Variants of a minibinder against glutaredoxin

The target is glutaredoxin from Prymnesiophyceae.

Target sequence: MPQRKKFAADGNVKDQIQKEIEANPVVVFMKGVPSAPMCGFSKQVVEVLKTQGVPFKGINVLADPDVREGEFSNWPTVPQLYIGGEFIGGCDITVELHQSGELAEELRKAGVKD

Starting binder sequence: GLSPEELLREAEEFLGGKNLEELKEMVRDMKEEMERLGLRRYLRAVERVAAEKDVERMKRRIYLHIKENPDAAEFFEAYYEEKRRQQ

In silico complex, binder last:
Amino acid sequence: MPQRKKFAADGNVKDQIQKEIEANPVVVFMKGVPSAPMCGFSKQVVEVLKTQGVPFKGINVLADPDVREGEFSNWPTVPQLYIGGEFIGGCDITVELHQSGELAEELRKAGVKD
Amino acid sequence: GLSPEELLREAEEFLGGKNLEELKEMVRDMKEEMERLGLRRYLRAVERVAAEKDVERMKRRIYLHIKENPDAAEFFEAYYEEKRRQQ
């Protein structure tokens, strides 16, 4: 059993994630872009955010040269939703929070929804 | 290690045997371990899970994080194996 498993993204990827979540109240790291999602899980999160009617930034992780050069382990699995700088979850967590009304509350706390 | 499907079955069984207070204690313990390992991006999510008052929602939220996130799954597997050795 590895004692020193890497549970965090690589330092460069961590800095990129931190920069984006500090600059944008709602960010989804995804495959593809919001206008053209490249996987069903990413598409589902985009559809939830569109249903909430809030502005958001989609970051296509496949556009990162390090990912294309075979450094996939440097990026966390996608989709990943951040609201107000806080990690919310992936696809299934986002959908569950949407259905319970908790996602709308997180968006209100972040100042992007009335 | 376990296949993703095997890990999810083990997680379901491990969590299914716990009441709310046992789960809250476990989630707090996992948060401390995440801090020690530098796995900081889950710390706020773990706090939300720990605040759940419904035992089945808490189990479900833990399960979904394991299902969706390979690094969370790897953390849980190591945590689960460590806790089994202590018993």

All structures and effects on binding described here are computed predictions, not laboratory measurements.

Q: The starting design is the first baseline. In its helix 3, Tyr42 rests against target Phe87. What comes of changing tyrosine 42 to valine?

A: The variant is about level by the score, so the baseline stays. Val42 has no steady target contact and the binder shifts, suggesting that the ring is dispensable.

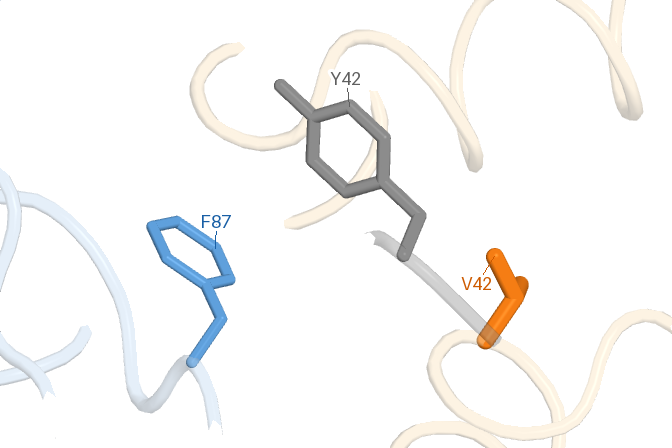
Tyrosine 42 to valine beside target Phe87, with the old side chain gray, the new one orange and the target blue. Dashes in these pictures mark polar contacts in a single prediction; the discussion ignores those that don't recur across predictions.

Q: In helix 4, binder Arg61 forms salt bridges with target Glu96 and Glu102. How does arginine 61 to tyrosine fare?

A: It is far superior by the score and becomes the baseline. Tyr61 lies against target Glu96 and Leu97, plausibly covering nonpolar surface. Binder Arg41 also gains contact with target Ile21 and a backbone hydrogen bond with Phe87.

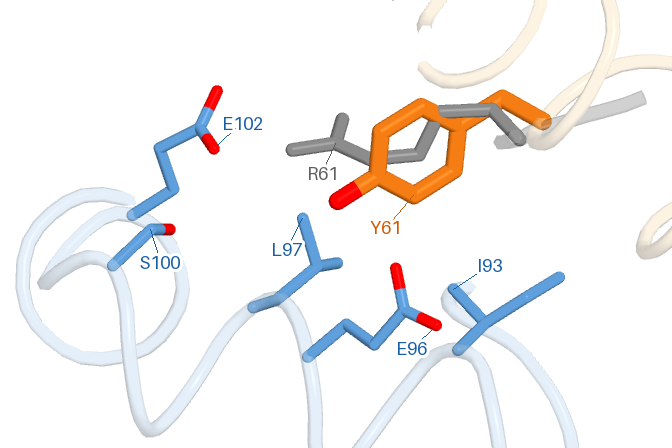
Arginine 61 to tyrosine, with target Glu96, Leu97 and Glu102.

Q: Binder Arg44, in helix 3, touches target Glu86 and Lys109 and pairs with Glu106. What about arginine 44 to asparagine?

A: By the score, this is far inferior. No reliable binding arrangement emerges, perhaps because short, neutral asparagine cannot replace the salt bridge.

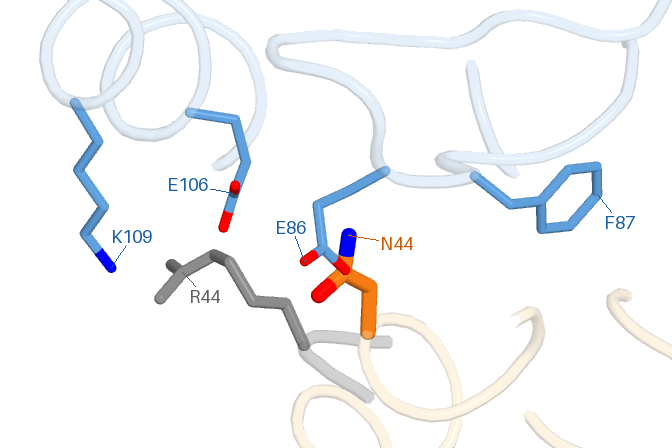
Arginine 44 to asparagine, overlaid on the baseline pose, with target Glu86, Glu106 and Lys109.

Q: Binder Lys67, in helix 4, makes a salt bridge with target Asp92. What does lysine 67 to isoleucine do?

A: The result is far inferior by the score, and the binder's placement is uncertain. A likely cause is that isoleucine offers the aspartate no countercharge.

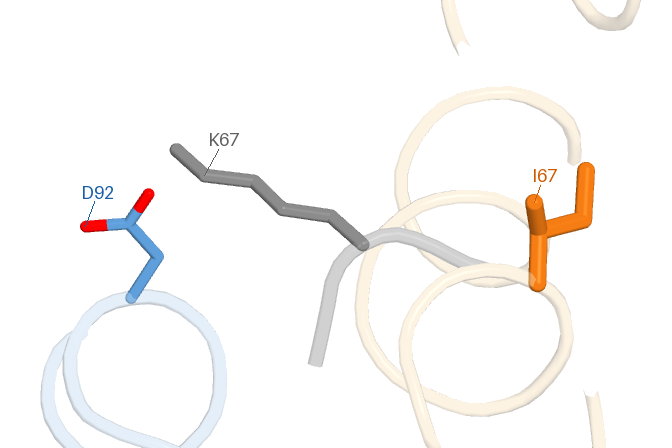
Lysine 67 to isoleucine, overlaid on the baseline pose, with target Asp92.

Q: In helix 4, binder Arg60 and Lys67 pair with target Glu96 and Asp92, while binder Glu68 hydrogen-bonds to the target backbone at Gly90, Asp92 and Ile93. What about combining arginine 60 to glutamate, lysine 67 to methionine and glutamate 68 to leucine?

A: Together they are far inferior by the score, with no dependable pose. Removing two salt bridges and the backbone bonds could explain this, though no edit can be singled out.

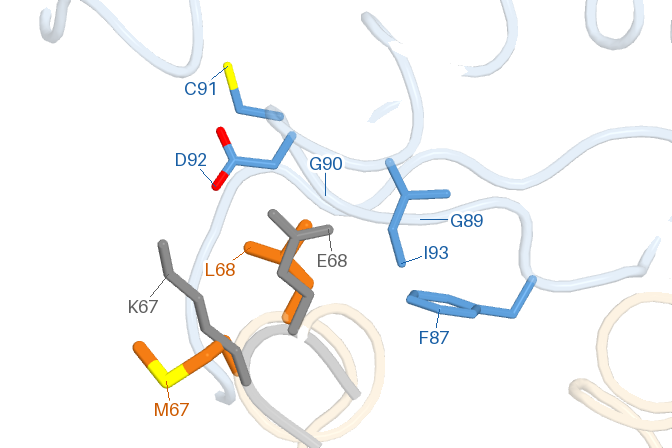
Glutamate 68 to leucine and lysine 67 to methionine, overlaid on the baseline pose, with target Gly90, Asp92 and Ile93.

Q: Binder His65, in helix 4, sits against target Phe87 and Ile93. How does histidine 65 to leucine compare?

A: It is far inferior by the score. Leu65 only grazes those residues, so shape may matter more here than hydrophobicity.

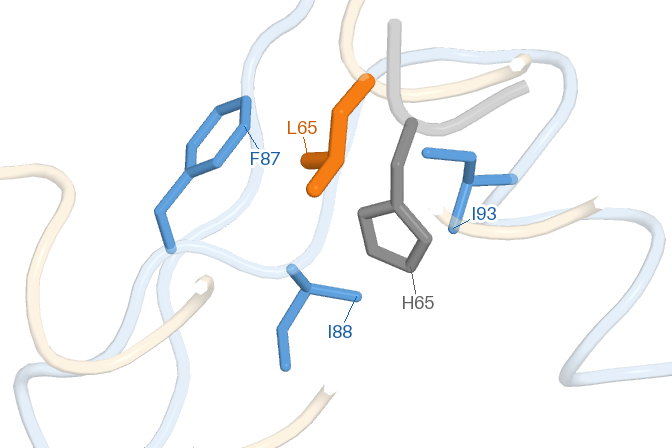
Histidine 65 to leucine, with target Phe87 and Ile93.

Q: Returning to the binder's salt bridge with target Asp92, what happens with lysine 67 to asparagine?

A: This variant is far inferior by the score and cannot be placed reliably. Polarity alone apparently does not replace a long, positive side chain.

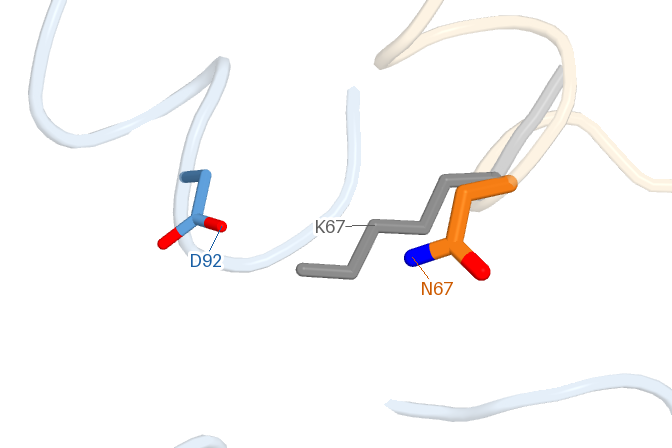
Lysine 67 to asparagine, with target Asp92.

Q: Binder Leu64 touches target Asp92 and Ile93, binder Glu68 holds the nearby target backbone, and binder Asp71, in helix 5, brushes target Lys14. What follows from leucine 64 to valine, glutamate 68 to glutamine and aspartate 71 to tryptophan?

A: The combination is far inferior by the score. The binder shifts: Val64 meets target Phe87 and Ile93, Gln68 bonds to the target backbone at Thr77 and Pro79, and Trp71 meets target Lys14 and Ile17. These contacts seemingly cannot offset the backbone bonds lost at target Phe87 and around Gly90.

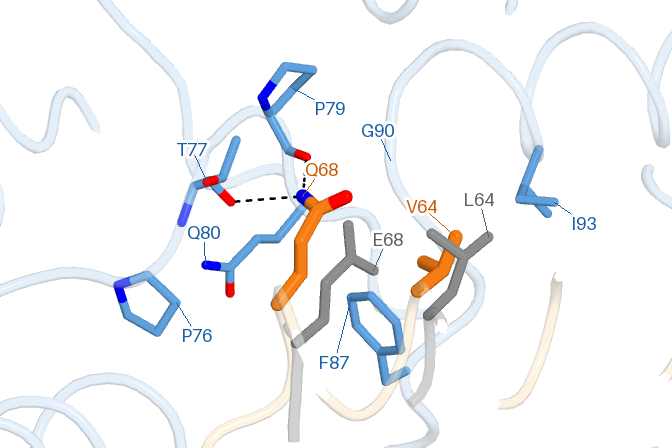
Glutamate 68 to glutamine and leucine 64 to valine, with the baseline overlaid on the variant's pose near target Thr77, Phe87 and Ile93.

Q: Binder Tyr42 still leans on target Phe87. What is the effect of tyrosine 42 to tryptophan?

A: The variant is inferior by the score. Trp42 touches target Tyr82 as well as Phe87, and binder Arg44 gains a salt bridge with target Glu86, so the contacts do not explain the decline.

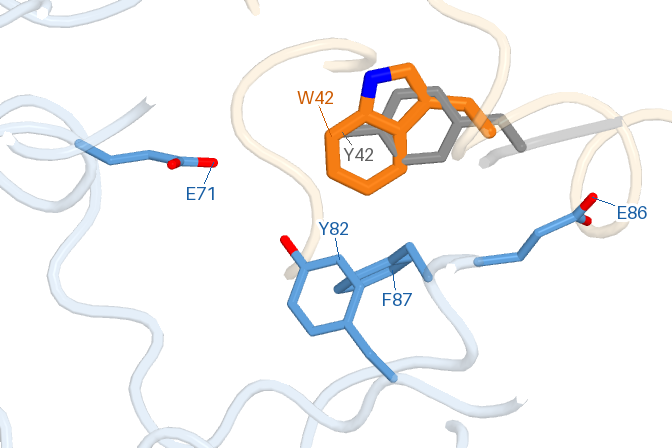
Tyrosine 42 to tryptophan, with target Tyr82 and Phe87.

Q: At that same contact with target Phe87, how does tyrosine 42 to lysine fare?

A: Superior by the score, it joins Tyr61 in the baseline. Lys42 still touches target Phe87, though binder His65 no longer does. The positive charge may suit the acidic surroundings, but it forms no salt bridge.

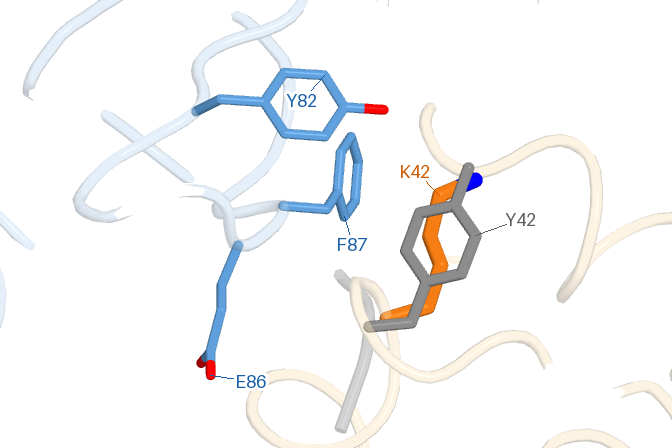
Tyrosine 42 to lysine, with target Tyr82, Glu86 and Phe87.

Q: Binder Arg41, in helix 3, contacts target Ile21 and the Phe87 backbone. Binder Tyr61 covers target Glu96 and Leu97, and binder Pro70, in helix 5, touches target Pro76. What about arginine 41 to glutamine, tyrosine 61 to arginine and proline 70 to glutamate?

A: The set is superior by the score, and all three edits enter the baseline. Gln41 keeps both contacts and adds a hydrogen bond to target Gln18, Arg61 pairs with target Glu102, and Glu70 only skims target Pro76. The new hydrogen bond might help, but the contributions cannot be separated.

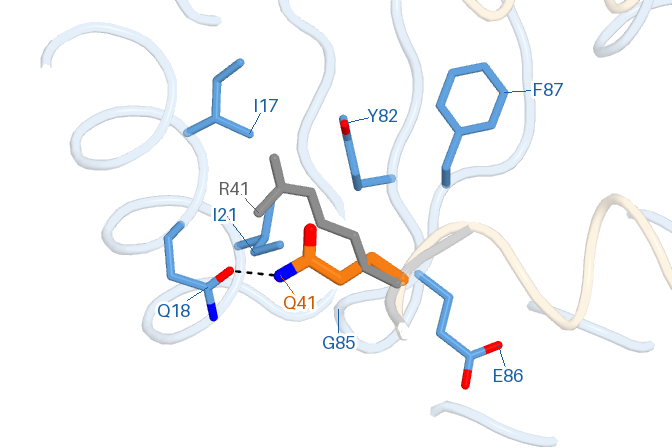
Arginine 41 to glutamine, with target Gln18, Ile21 and Phe87.

Q: Binder Gln41 now engages target Gln18, Ile21 and Phe87. What does glutamine 41 to phenylalanine do?

A: By the score, it is inferior. Phe41 trades the Gln18 bond for contact with target Tyr82, and binder Arg44 loses its salt bridge with target Glu86. A bulky ring may suit this partly polar spot poorly.

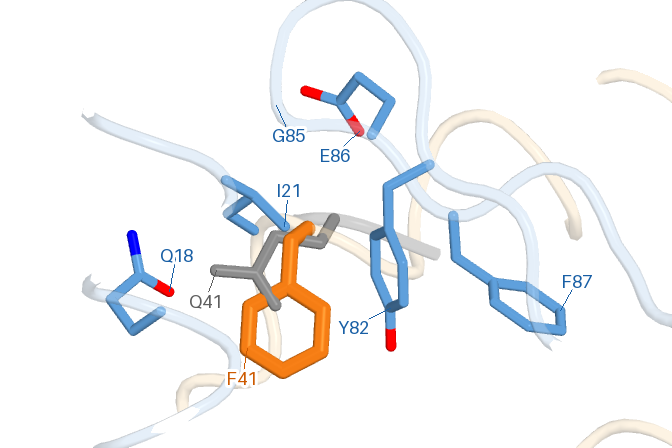
Glutamine 41 to phenylalanine, with target Gln18, Ile21 and Tyr82.

Q: Starting from those same Gln41 contacts, what about glutamine 41 to asparagine?

A: The two are roughly tied by the score, and glutamine stays. Asn41 retains only the backbone bond with target Phe87, suggesting that contacts with target Gln18 and Ile21 are optional.

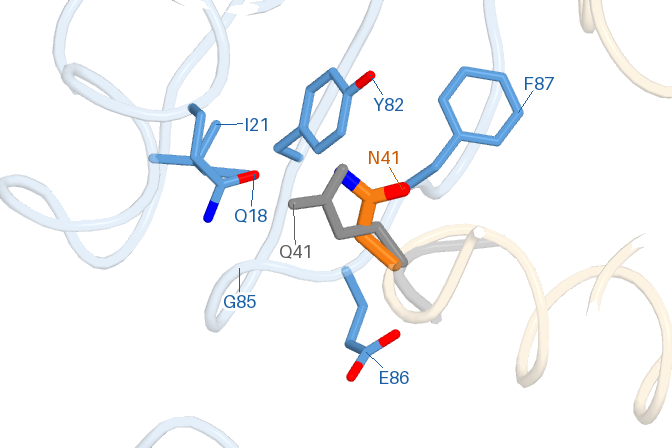
Glutamine 41 to asparagine, with target Gln18, Ile21 and Phe87.

Q: Binder Glu35 in helix 2 and Lys53 in a loop have no steady target contact, while His65 touches target Ile93. What comes of glutamate 35 to lysine, lysine 53 to glutamate and histidine 65 to phenylalanine?

A: This variant is far inferior by the score. Lys35 and Glu53 remain without lasting contacts, and Phe65 meets target Phe87 instead of Ile93. That switch is a plausible cause, although the charge reversals could contribute.

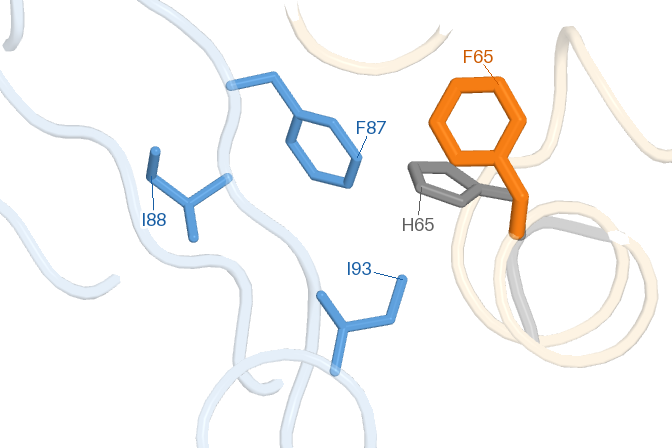
Histidine 65 to phenylalanine, with target Phe87 and Ile93.

Q: With binder His65 against target Ile93, how does histidine 65 to tryptophan do alone?

A: It comes out far inferior by the score. Trp65 also exchanges target Ile93 for Phe87, supporting the idea that histidine fits against Ile93 particularly well.

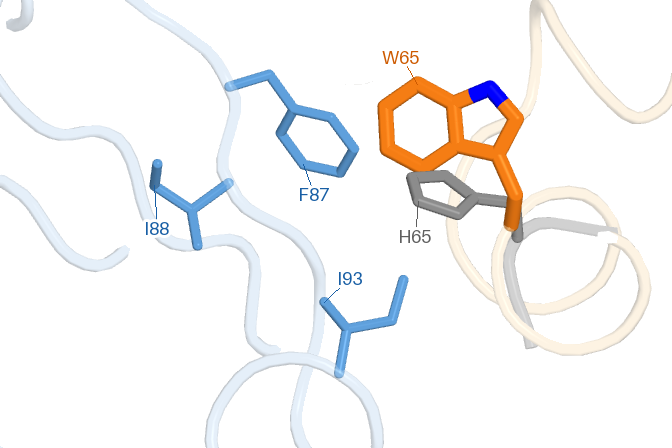
Histidine 65 to tryptophan, with target Phe87 and Ile93.

Q: Binder Arg61 and Lys67 pair with target Glu102 and Asp92, and binder loop residue Asn69 touches target Phe87. What happens with arginine 61 to methionine, lysine 67 to arginine and asparagine 69 to tyrosine?

A: The trio is far inferior by the score and yields no trustworthy pose. Lost charge at 61 or added bulk at 69 might be responsible, but this variant isolates neither.

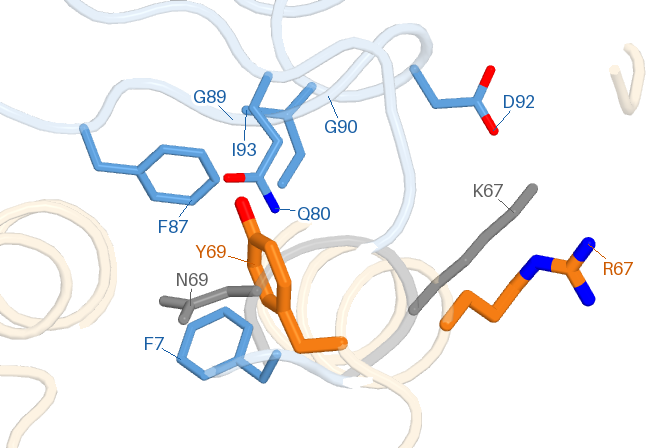
Asparagine 69 to tyrosine and lysine 67 to arginine, with target Gln80, Phe87 and Asp92.

Q: Binder Arg48, in helix 3, pairs with target Glu106. Binder Leu64 rests on target Asp92 and Ile93, and binder Glu68 bonds to the target backbone from Gly90 to Ile93. What about arginine 48 to tyrosine, leucine 64 to histidine and glutamate 68 to serine?

A: By the score, the result is far inferior, and its pose is unresolved. Serine is probably too short for those backbone bonds, while the other edits remove a charge and a nonpolar side chain.

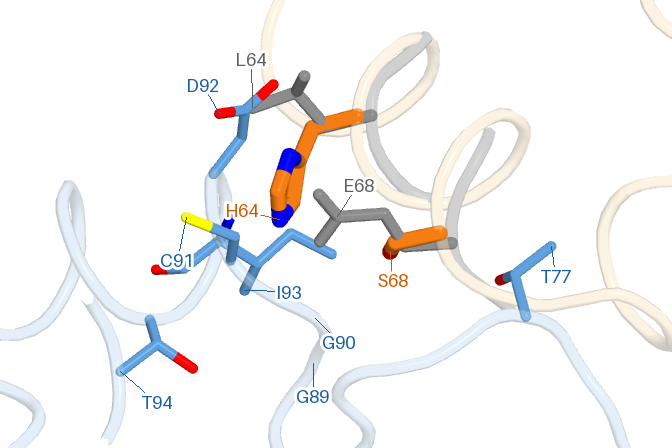
Glutamate 68 to serine and leucine 64 to histidine, overlaid on the baseline pose, with target Gly90, Asp92 and Ile93.

Q: Binder Ala45, in helix 3, lightly brushes target Phe87. How does alanine 45 to arginine compare?

A: It is far inferior by the score, without a convincing placement. There may simply be no room for a long, charged side chain.

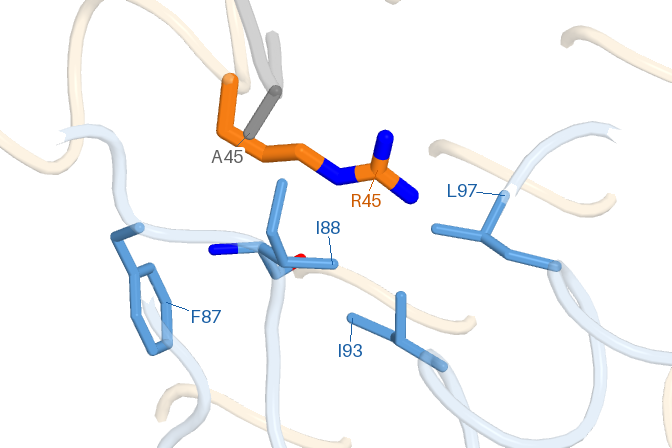
Alanine 45 to arginine, with target Phe87, Ile88, Ile93 and Leu97.

Q: Binder Lys67 still pairs with target Asp92. What does lysine 67 to arginine do by itself?

A: The variant is about even by the score, and the baseline keeps lysine. Arg67 preserves the salt bridge, though binder Glu68 loses its bond to target Cys91. Positive charge appears to be what counts, so the earlier trio containing this edit probably suffered from its other edits or their combination.

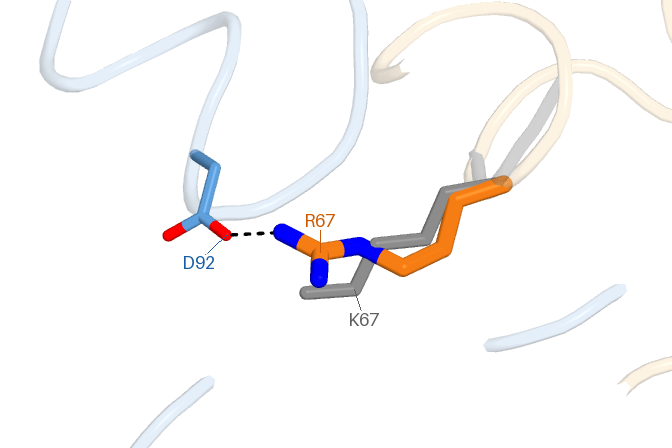
Lysine 67 to arginine, with target Asp92.

The best design overall is far superior to the start by the score, and its interface is confidently predicted. It carries arginine 41 to glutamine, tyrosine 42 to lysine and proline 70 to glutamate, with position 61 back at arginine.

Final binder sequence: GLSPEELLREAEEFLGGKNLEELKEMVRDMKEEMERLGLRQKLRAVERVAAEKDVERMKRRIYLHIKENEDAAEFFEAYYEEKRRQQ

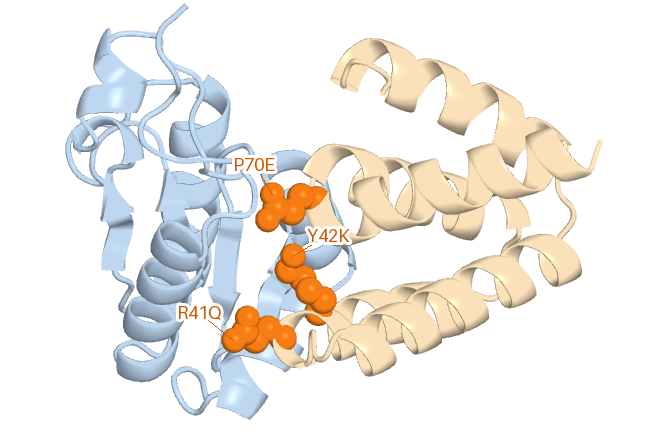
The final complex, with the target pale blue, the binder pale orange and side chains that differ from the start as orange spheres.

The predictions favor an interface carried by binder helices 3 and 4. On helix 4, they favor histidine at 65 against target Ile93 and lysine or arginine at 67 beside target Asp92. Binder Glu68 bonds to the target backbone from Gly90 to Ile93, Leu64 packs alongside, and Arg60 pairs with target Glu96, though these three are edited only in groups. At binder position 61, tyrosine is favored in the one direct comparison, yet the best design has arginine.

On helix 3, the predictions favor glutamine or asparagine at 41, lysine at 42 against target Phe87, a small residue at 45, and arginine at 44, and perhaps 48, facing the target's glutamates. They argue against bulky rings such as phenylalanine at 41 or tryptophan at 42, crowding position 45, replacing binder His65 with hydrophobic residues, and removing the positive charge at 44 or 67.